Researcher: Which surface does this antibody Fv cover on its target, L antigen family member 3 from Bdelloidea?

Target: MDFACELNIPLLTTRHAEIVYNTVRIDREPKKNVQRIEKLNNNVLNVRFEAEEAKFIRVAVESYLEKINSILRTIQRFDPNL

Starting Fv: VH: QVQLQESGPGLVKPSETLSLTCTVSGFSDSRELFHWVRQAPGKGLEWLGVISTRGNTKYNTPFTSRLTISVDTSKNQFSLKLSSVTAADTAVYYCARLIYIGLDHWGQGTLVTVSS VL: EIVLTQSPDFQSVTPKEKVTITCRASQSVGEYLHWYQQKPDQSPKLLIKHAKTLHSGIPSRFSGSGSGTDFTLTINSLEAEDAATYYCQQYDDPPVTFGQGTKLEIK

Predicted complex (target, then binder):
């Protein structure tokens, strides 16, 4: 693997992190050109992307962060007492 | 995979209470949101409300005085009660799961007819 | 309440053609809009989430675009199995609302 990107994403609470982690794992995209590995430690979501080309990582990271933003907004609007 | 199944009486008399149950089976995250949506014959989709597995609810404004959504986590069930029904409440009632990125699992729907 | 208006109400289409369905919101919903497909006597099926992201298992001939108030669902090469009613749905602000639907028929 020629390119990698690793993110450590602190979320507001352990419960927020659990929801995000479980949702992104269930809502997988079929990707042959990017490997994605997630780990959860308390309120911190660690994700590593690996690919043969940097452009595949850029696209994958952008999509991933937008998905997280959508999840967090849904919690705010529909499940505020989380 | 997660499956949802609506159940309840298919016929309800006017002024009575419509009561439905949605049973959830398969893998489920305990922090999911469950919705009721209905569709009158030949009409579009109408959102009724949502419940979390902790019992927190939000109802569509026209239904706030008549609608109760509840959950029984020990049975993996959530229910709908709509009081004082009229013919306008005749519809197919769907339960649906939201995993925070859209209603990705729907039950098959159950027709409830309000008639004398 | 956010009103979603779809266009057209119905369309008769030929297989392999490109089909475009629009959804207009009464106020901005950002990108918090989904598209559903509903075939006769079936429950709705999620197609496109967050305006443009294809749901798992949905054929790549489906795509979504737009933000704010104007959204488009596109079927790039229609297949016979795509005959259905399509709904947009916003989840930016409660109550959840749906468009009135767009029915596609073959021929």

Modeller: A mostly helical face with adjoining loops, mixing hydrophobic and charged side chains. Every structure and outcome here is a computed prediction, not a laboratory measurement. HC and LC mark the binder's heavy and light chains, each numbered sequentially; residues without a chain label are the target's.

Researcher: Would HC Asn56Ser, HC Ile99Leu and LC Tyr91Phe help or hurt the interaction?

Modeller: Neither, really, in the prediction. HC Leu99 trades a backbone hydrogen bond to Thr23 for packing against Ile26. LC Phe91, lacking a hydroxyl, loses the bond to Ser70 but lies against Thr74 and Phe78. HC 56 stays peripheral. The start remains the parent sequence, our best so far.

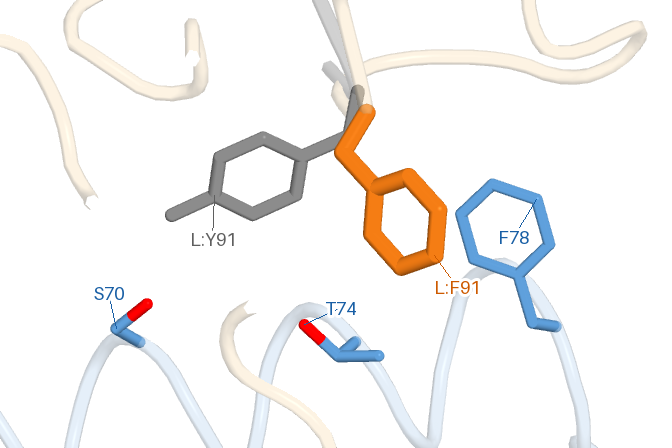
LC Tyr91Phe near Ser70, Thr74 and Phe78, with the old side chain gray, the new orange and target residues blue. In every panel, a dashed line is a polar contact in that particular model; the discussion ignores those that don't recur across predictions.

Researcher: I'm curious whether HC Asp29Tyr with HC Tyr100Asp leaves the target bound more firmly.

Modeller: No, less firmly as modelled, with no reliable placement. HC Asp29 only grazes Asn22, whereas HC Tyr100 nestles against Ile19, Ile71, Thr74 and Ile75 and hydrogen-bonds to Asp79. A short acid probably suits that greasy patch poorly, though neither swap is isolated.

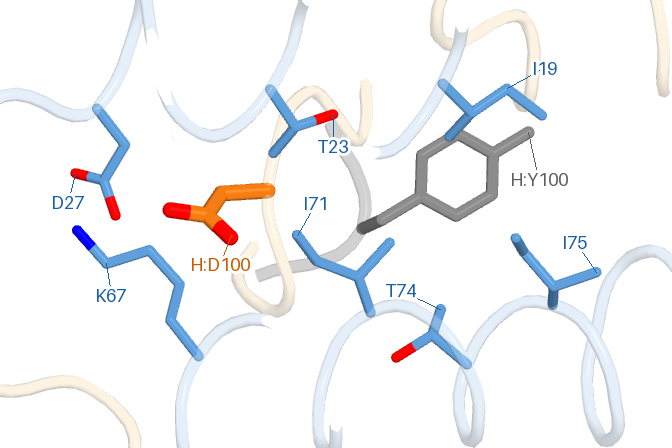
HC Tyr100Asp laid onto the parent's pose, near Ile19, Ile71, Thr74 and Ile75.

Researcher: With HC Leu33Tyr and HC Lys58Trp, would the binder hold on more firmly?

Modeller: No, the predicted hold is about the same. HC Tyr33 adds Thr74 to its Phe78 and Asp79 contacts, and HC Trp58 reaches Phe78. But LC Val96 leaves Phe78 and HC Ile99 loses its Thr23 bond, perhaps cancelling the gains.

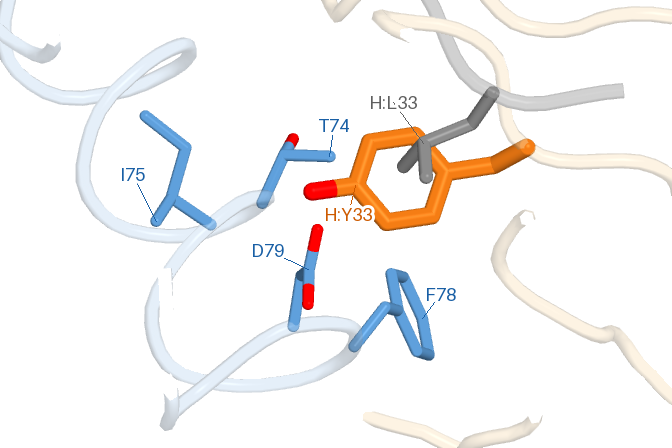
HC Leu33Tyr beside Thr74, Phe78 and Asp79.

Researcher: Is binding impaired by HC Arg31Lys, HC Arg54Leu and LC Pro94Tyr?

Modeller: Yes, predicted binding is impaired. In the parent sequence, HC Arg31 pairs with Glu18, HC Arg54 bonds to Asn81's backbone and LC Pro94 rests on Phe78. The variant has no dependable pose, so contacts cannot tell us which swap matters.

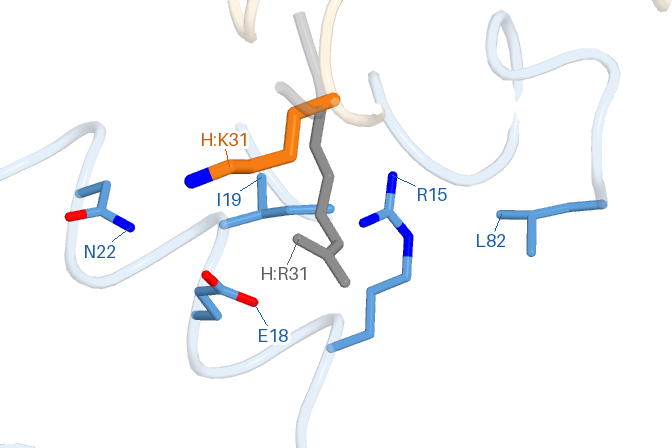
HC Arg31Lys near Arg15, Glu18 and Ile19.

Researcher: Would HC Leu98Met help or hurt?

Modeller: Help, the prediction says. Leucine only brushes Thr74, while methionine packs against Thr74 and Phe78, probably because its flexible, unbranched chain reaches farther. HC Ile99 also gains contact with Ile26. This becomes the parent sequence.

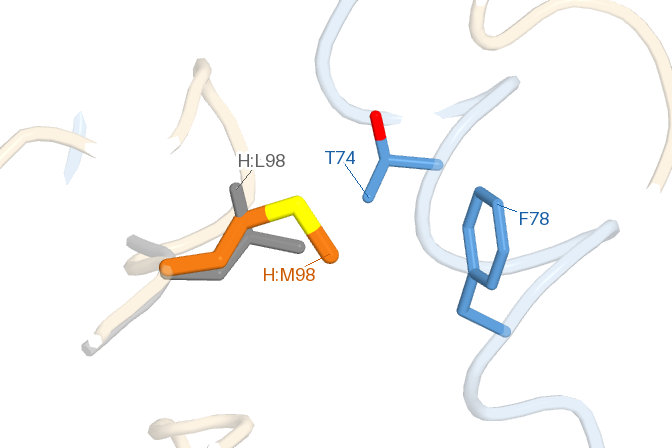
HC Leu98Met beside Thr74 and Phe78.

Researcher: I'd like your view on whether LC Glu31Lys leaves the target more firmly bound.

Modeller: No, just as firmly, as computed. A like-charge encounter with Glu66 becomes a salt bridge, but LC Lys52 loses its own bridge there, and hydrogen bonds to Thr23 and Asn69 disappear. The swap is not kept.

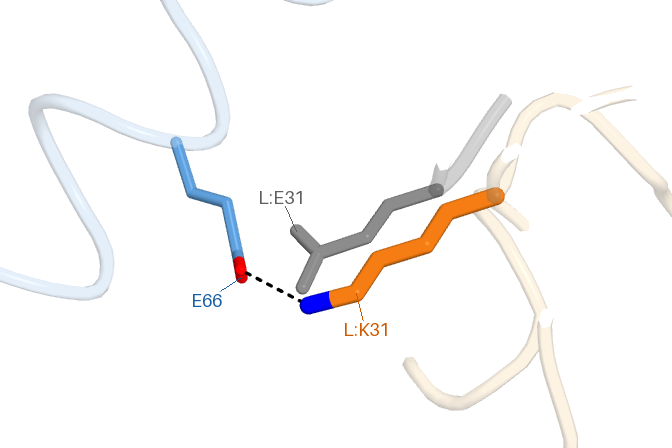
LC Glu31Lys beside Glu66.

Researcher: With HC Val50Tyr, LC Glu31Lys and LC Tyr91Met together, would the hold be firmer?

Modeller: Yes, far firmer in the prediction. Where valine scarcely reaches Phe78, HC Tyr50 packs against it and hydrogen-bonds to its backbone. LC Met91 keeps Phe78 contact but gives up Ser70, while LC Lys31 bonds to Ser70 and pairs with Glu66. Lysine alone is neutral, so the gain seems to need one or both other swaps. All three join the parent sequence.

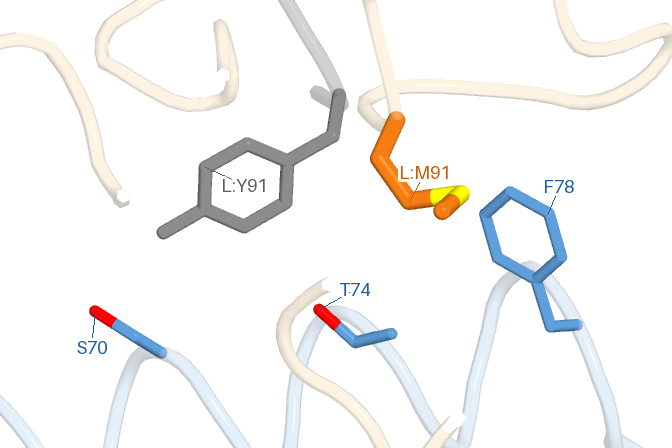
LC Tyr91Met near Ser70, Thr74 and Phe78.

Researcher: Is binding impaired by LC Pro94Asp?

Modeller: Yes, severely, as modelled. Aspartate gains a salt bridge to Arg77 but forfeits proline's packing against Arg77 and Phe78. The ring's fit, or its stiffening of the loop, apparently matters more than another charge pair.

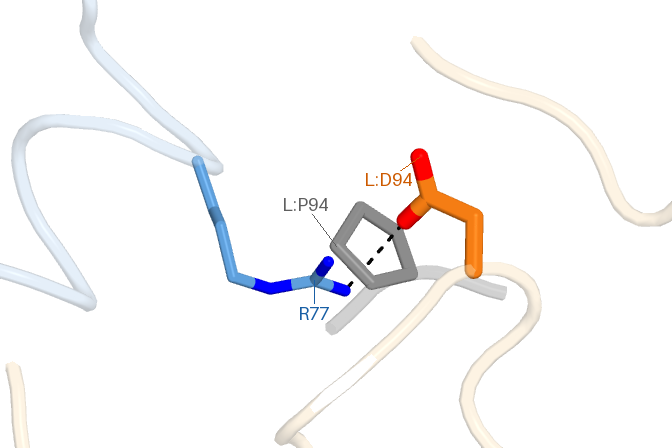
LC Pro94Asp beside Arg77, with the old binder laid onto the new pose.

Researcher: Would HC Glu32Gln with HC Arg54Gln help or hurt?

Modeller: They are predicted to help. HC Gln54 removes a positive charge near Arg15, plausibly easing repulsion, while HC Gln32 makes no lasting contact. HC Arg31 now pairs with Asp79, though it also nears Arg15. Both swaps carry forward, their contributions unseparated.

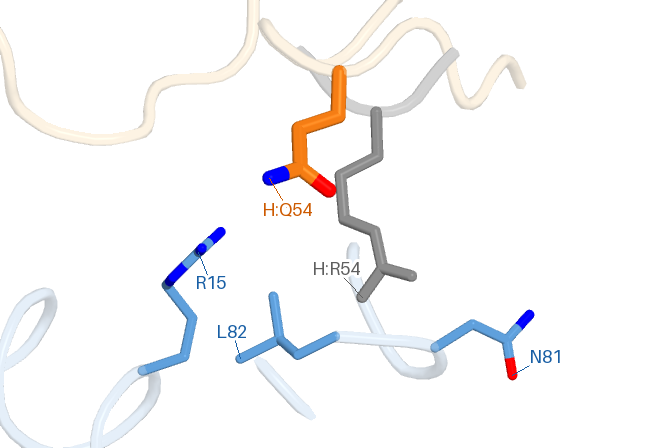
HC Arg54Gln near Arg15, Asn81 and Leu82.

Researcher: I wonder whether LC Tyr32His leaves the target bound more firmly.

Modeller: No, less firmly by prediction. Both rings lie against Ser70 and Arg73, so their own contacts don't explain it. Neighbouring LC Lys31 loses its Ser70 hydrogen bond, which may contribute.

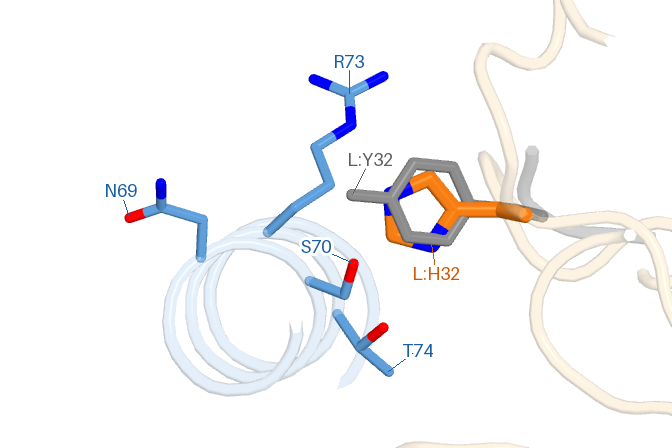
LC Tyr32His beside Ser70 and Arg73.

Researcher: Would a variant with HC Tyr50Val, HC Asn56Ser and HC Ile99Pro hold on more firmly?

Modeller: No, the expected hold is far weaker. HC Val50 loses both packing and hydrogen bonding to Phe78. HC Pro99 keeps the backbone bond to Thr23 but sheds packing against Thr23 and Ile26, and HC 56 remains marginal. Either loss could be responsible.

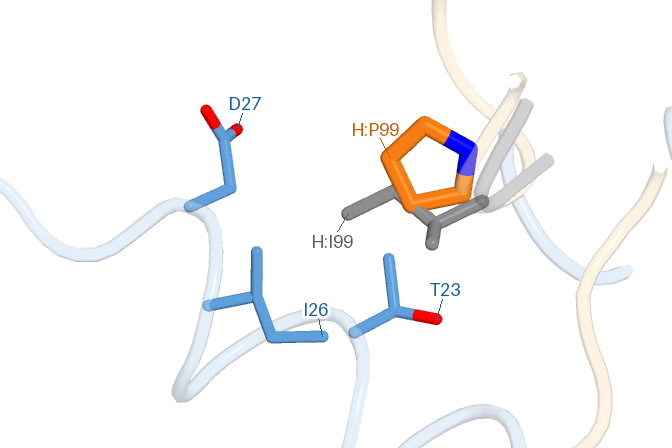
HC Ile99Pro near Thr23, Ile26 and Asp27.

Researcher: Is binding impaired by LC Lys31His?

Modeller: No, predicted binding is preserved. Histidine keeps the Ser70 hydrogen bond without the Glu66 salt bridge, suggesting that bridge is dispensable. The parent sequence retains lysine.

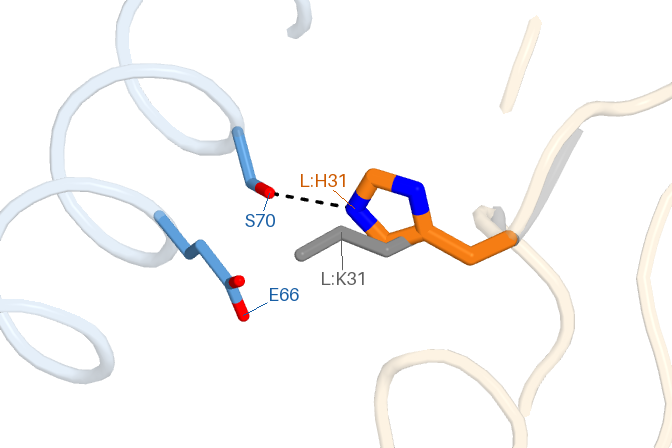
LC Lys31His beside Glu66 and Ser70.

Researcher: Would HC Arg97Val with LC Pro94Leu help or hurt?

Modeller: Hurt badly, as computed. HC 97 loses a faint touch on Ile26, LC Leu94 keeps Phe78 but not Arg77, and the binder shifts position. That fits a shaping role for proline, although the HC swap may share the blame.

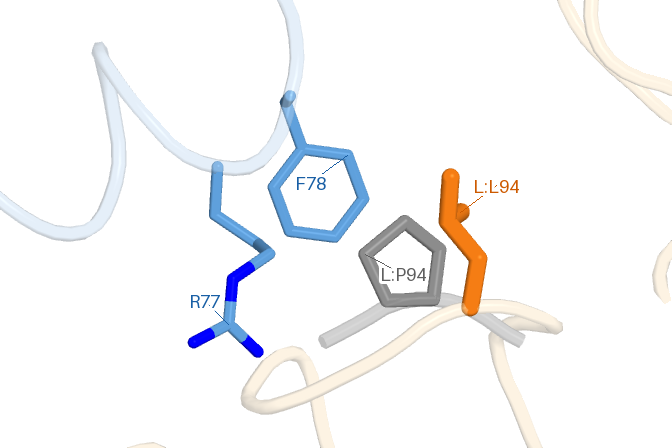
LC Pro94Leu beside Arg77 and Phe78.

Researcher: I'm curious whether HC Tyr50Val with LC Lys31Arg gives a firmer hold.

Modeller: No, a much weaker predicted one. LC Arg31 keeps the Glu66 bridge but misses Ser70. HC Val50, short and without a hydroxyl, merely skims Phe78 and loses the bond to its backbone.

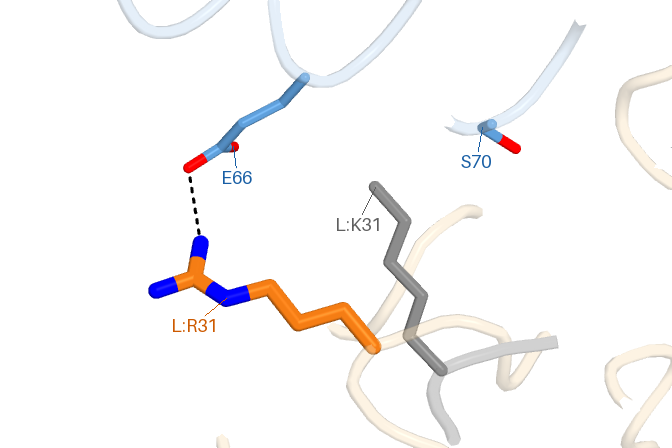
LC Lys31Arg beside Glu66 and Ser70.

Researcher: With LC Asp93Tyr, would the binder hold on more firmly?

Modeller: No, about as firmly as before in the model. Packing against Arg77 replaces the salt bridge to it, apparently an even trade. Aspartate stays.

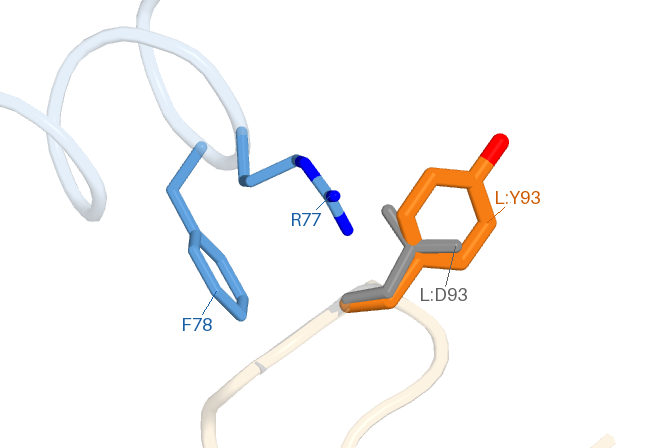
LC Asp93Tyr near Arg77 and Phe78.

Researcher: Is binding impaired by HC Tyr50Arg, HC Tyr100Phe and HC Ile101Pro?

Modeller: Yes, greatly in the prediction, and no trustworthy pose emerges. The swaps remove the HC 50 ring beside Phe78, the HC 100 hydroxyl that likely bonds to Asp79, and the HC 101 side chain lying against Thr23 and Asp27. Their separate costs are unknown.

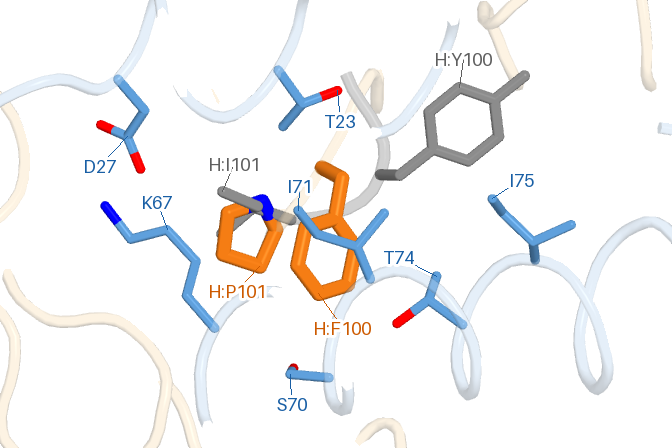
HC Tyr100Phe and HC Ile101Pro near Thr23, Asp27, Thr74 and Ile75.

Researcher: Would LC Lys31Arg alone help or hurt?

Modeller: Neither, as modelled, so lysine stays. Arginine, also long and positive, keeps both the Glu66 bridge and the Ser70 bond. This points to HC Tyr50Val as the main cause of the large drop when the two are combined.

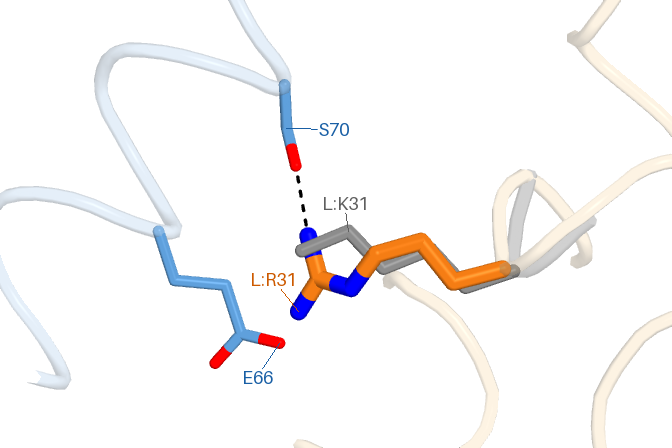
LC Lys31Arg with Glu66 and Ser70.

Researcher: I'd appreciate your view on whether HC Arg31Phe leaves the target more firmly bound.

Modeller: No, far less firmly, the prediction says. Phenylalanine avoids the like charge near Arg15 and adds Ile75 and Asp79 to the packing against Ile19 and Leu82. However, the Asp79 salt bridge goes, and HC Ile99 loses its Thr23 bond and Ile26 contact. Extra packing seemingly cannot repay those losses.

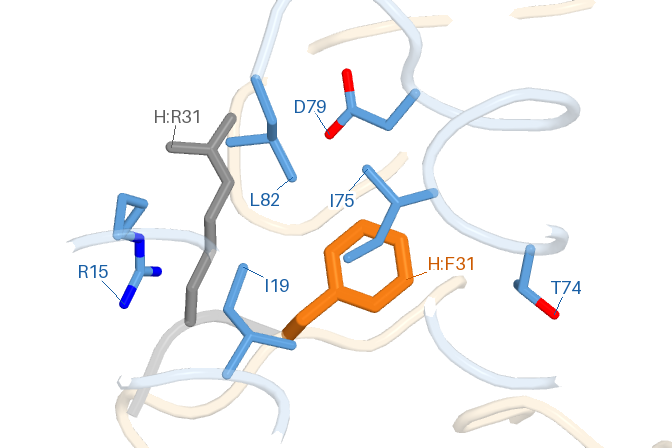
HC Arg31Phe near Arg15, Ile19, Ile75, Asp79 and Leu82.

Researcher: Which design is best overall?

Modeller: The one carrying HC Glu32Gln, HC Val50Tyr, HC Arg54Gln, HC Leu98Met, LC Glu31Lys and LC Tyr91Met. It is predicted to bind far better than the start, with a confidently modelled interface.

Its sequence: VH: QVQLQESGPGLVKPSETLSLTCTVSGFSDSRQLFHWVRQAPGKGLEWLGYISTQGNTKYNTPFTSRLTISVDTSKNQFSLKLSSVTAADTAVYYCARMIYIGLDHWGQGTLVTVSS VL: EIVLTQSPDFQSVTPKEKVTITCRASQSVGKYLHWYQQKPDQSPKLLIKHAKTLHSGIPSRFSGSGSGTDFTLTINSLEAEDAATYYCQQMDDPPVTFGQGTKLEIK

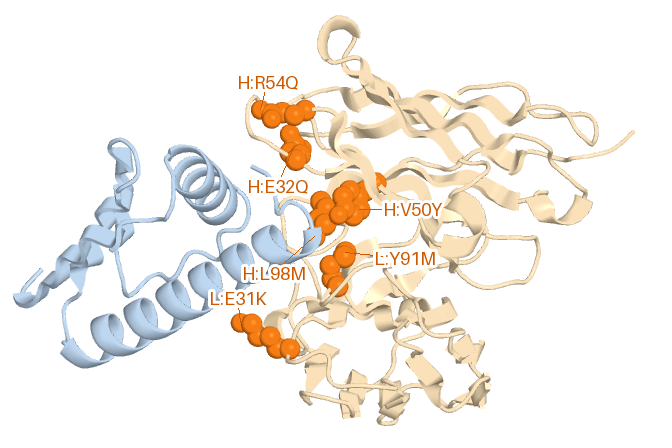
The final complex, with the target pale blue, the binder pale orange and side chains differing from the start as orange spheres.

Researcher: What does this target want from a binder?

Modeller: The predictions favor surrounding Phe78: a tyrosine at HC 50 that packs and bonds to the backbone, a flexible methionine at HC 98 and proline at LC 94. The best model also keeps tyrosine at HC 100 against Ile19, Thr74 and Ile75, flanked by isoleucines on Thr23, though those positions change only in combined variants.

Around that core, they favor arginine at HC 31 by Asp79, tyrosine over histidine at LC 32, and possibly a neutral polar residue at HC 54 near Arg15. LC 31 tolerates lysine, arginine or histidine, and LC 93 aspartate or tyrosine. They argue against shrinking HC 50 to valine, replacing LC Pro94 or putting phenylalanine at HC 31, even when a swap brings a new salt bridge or broader packing.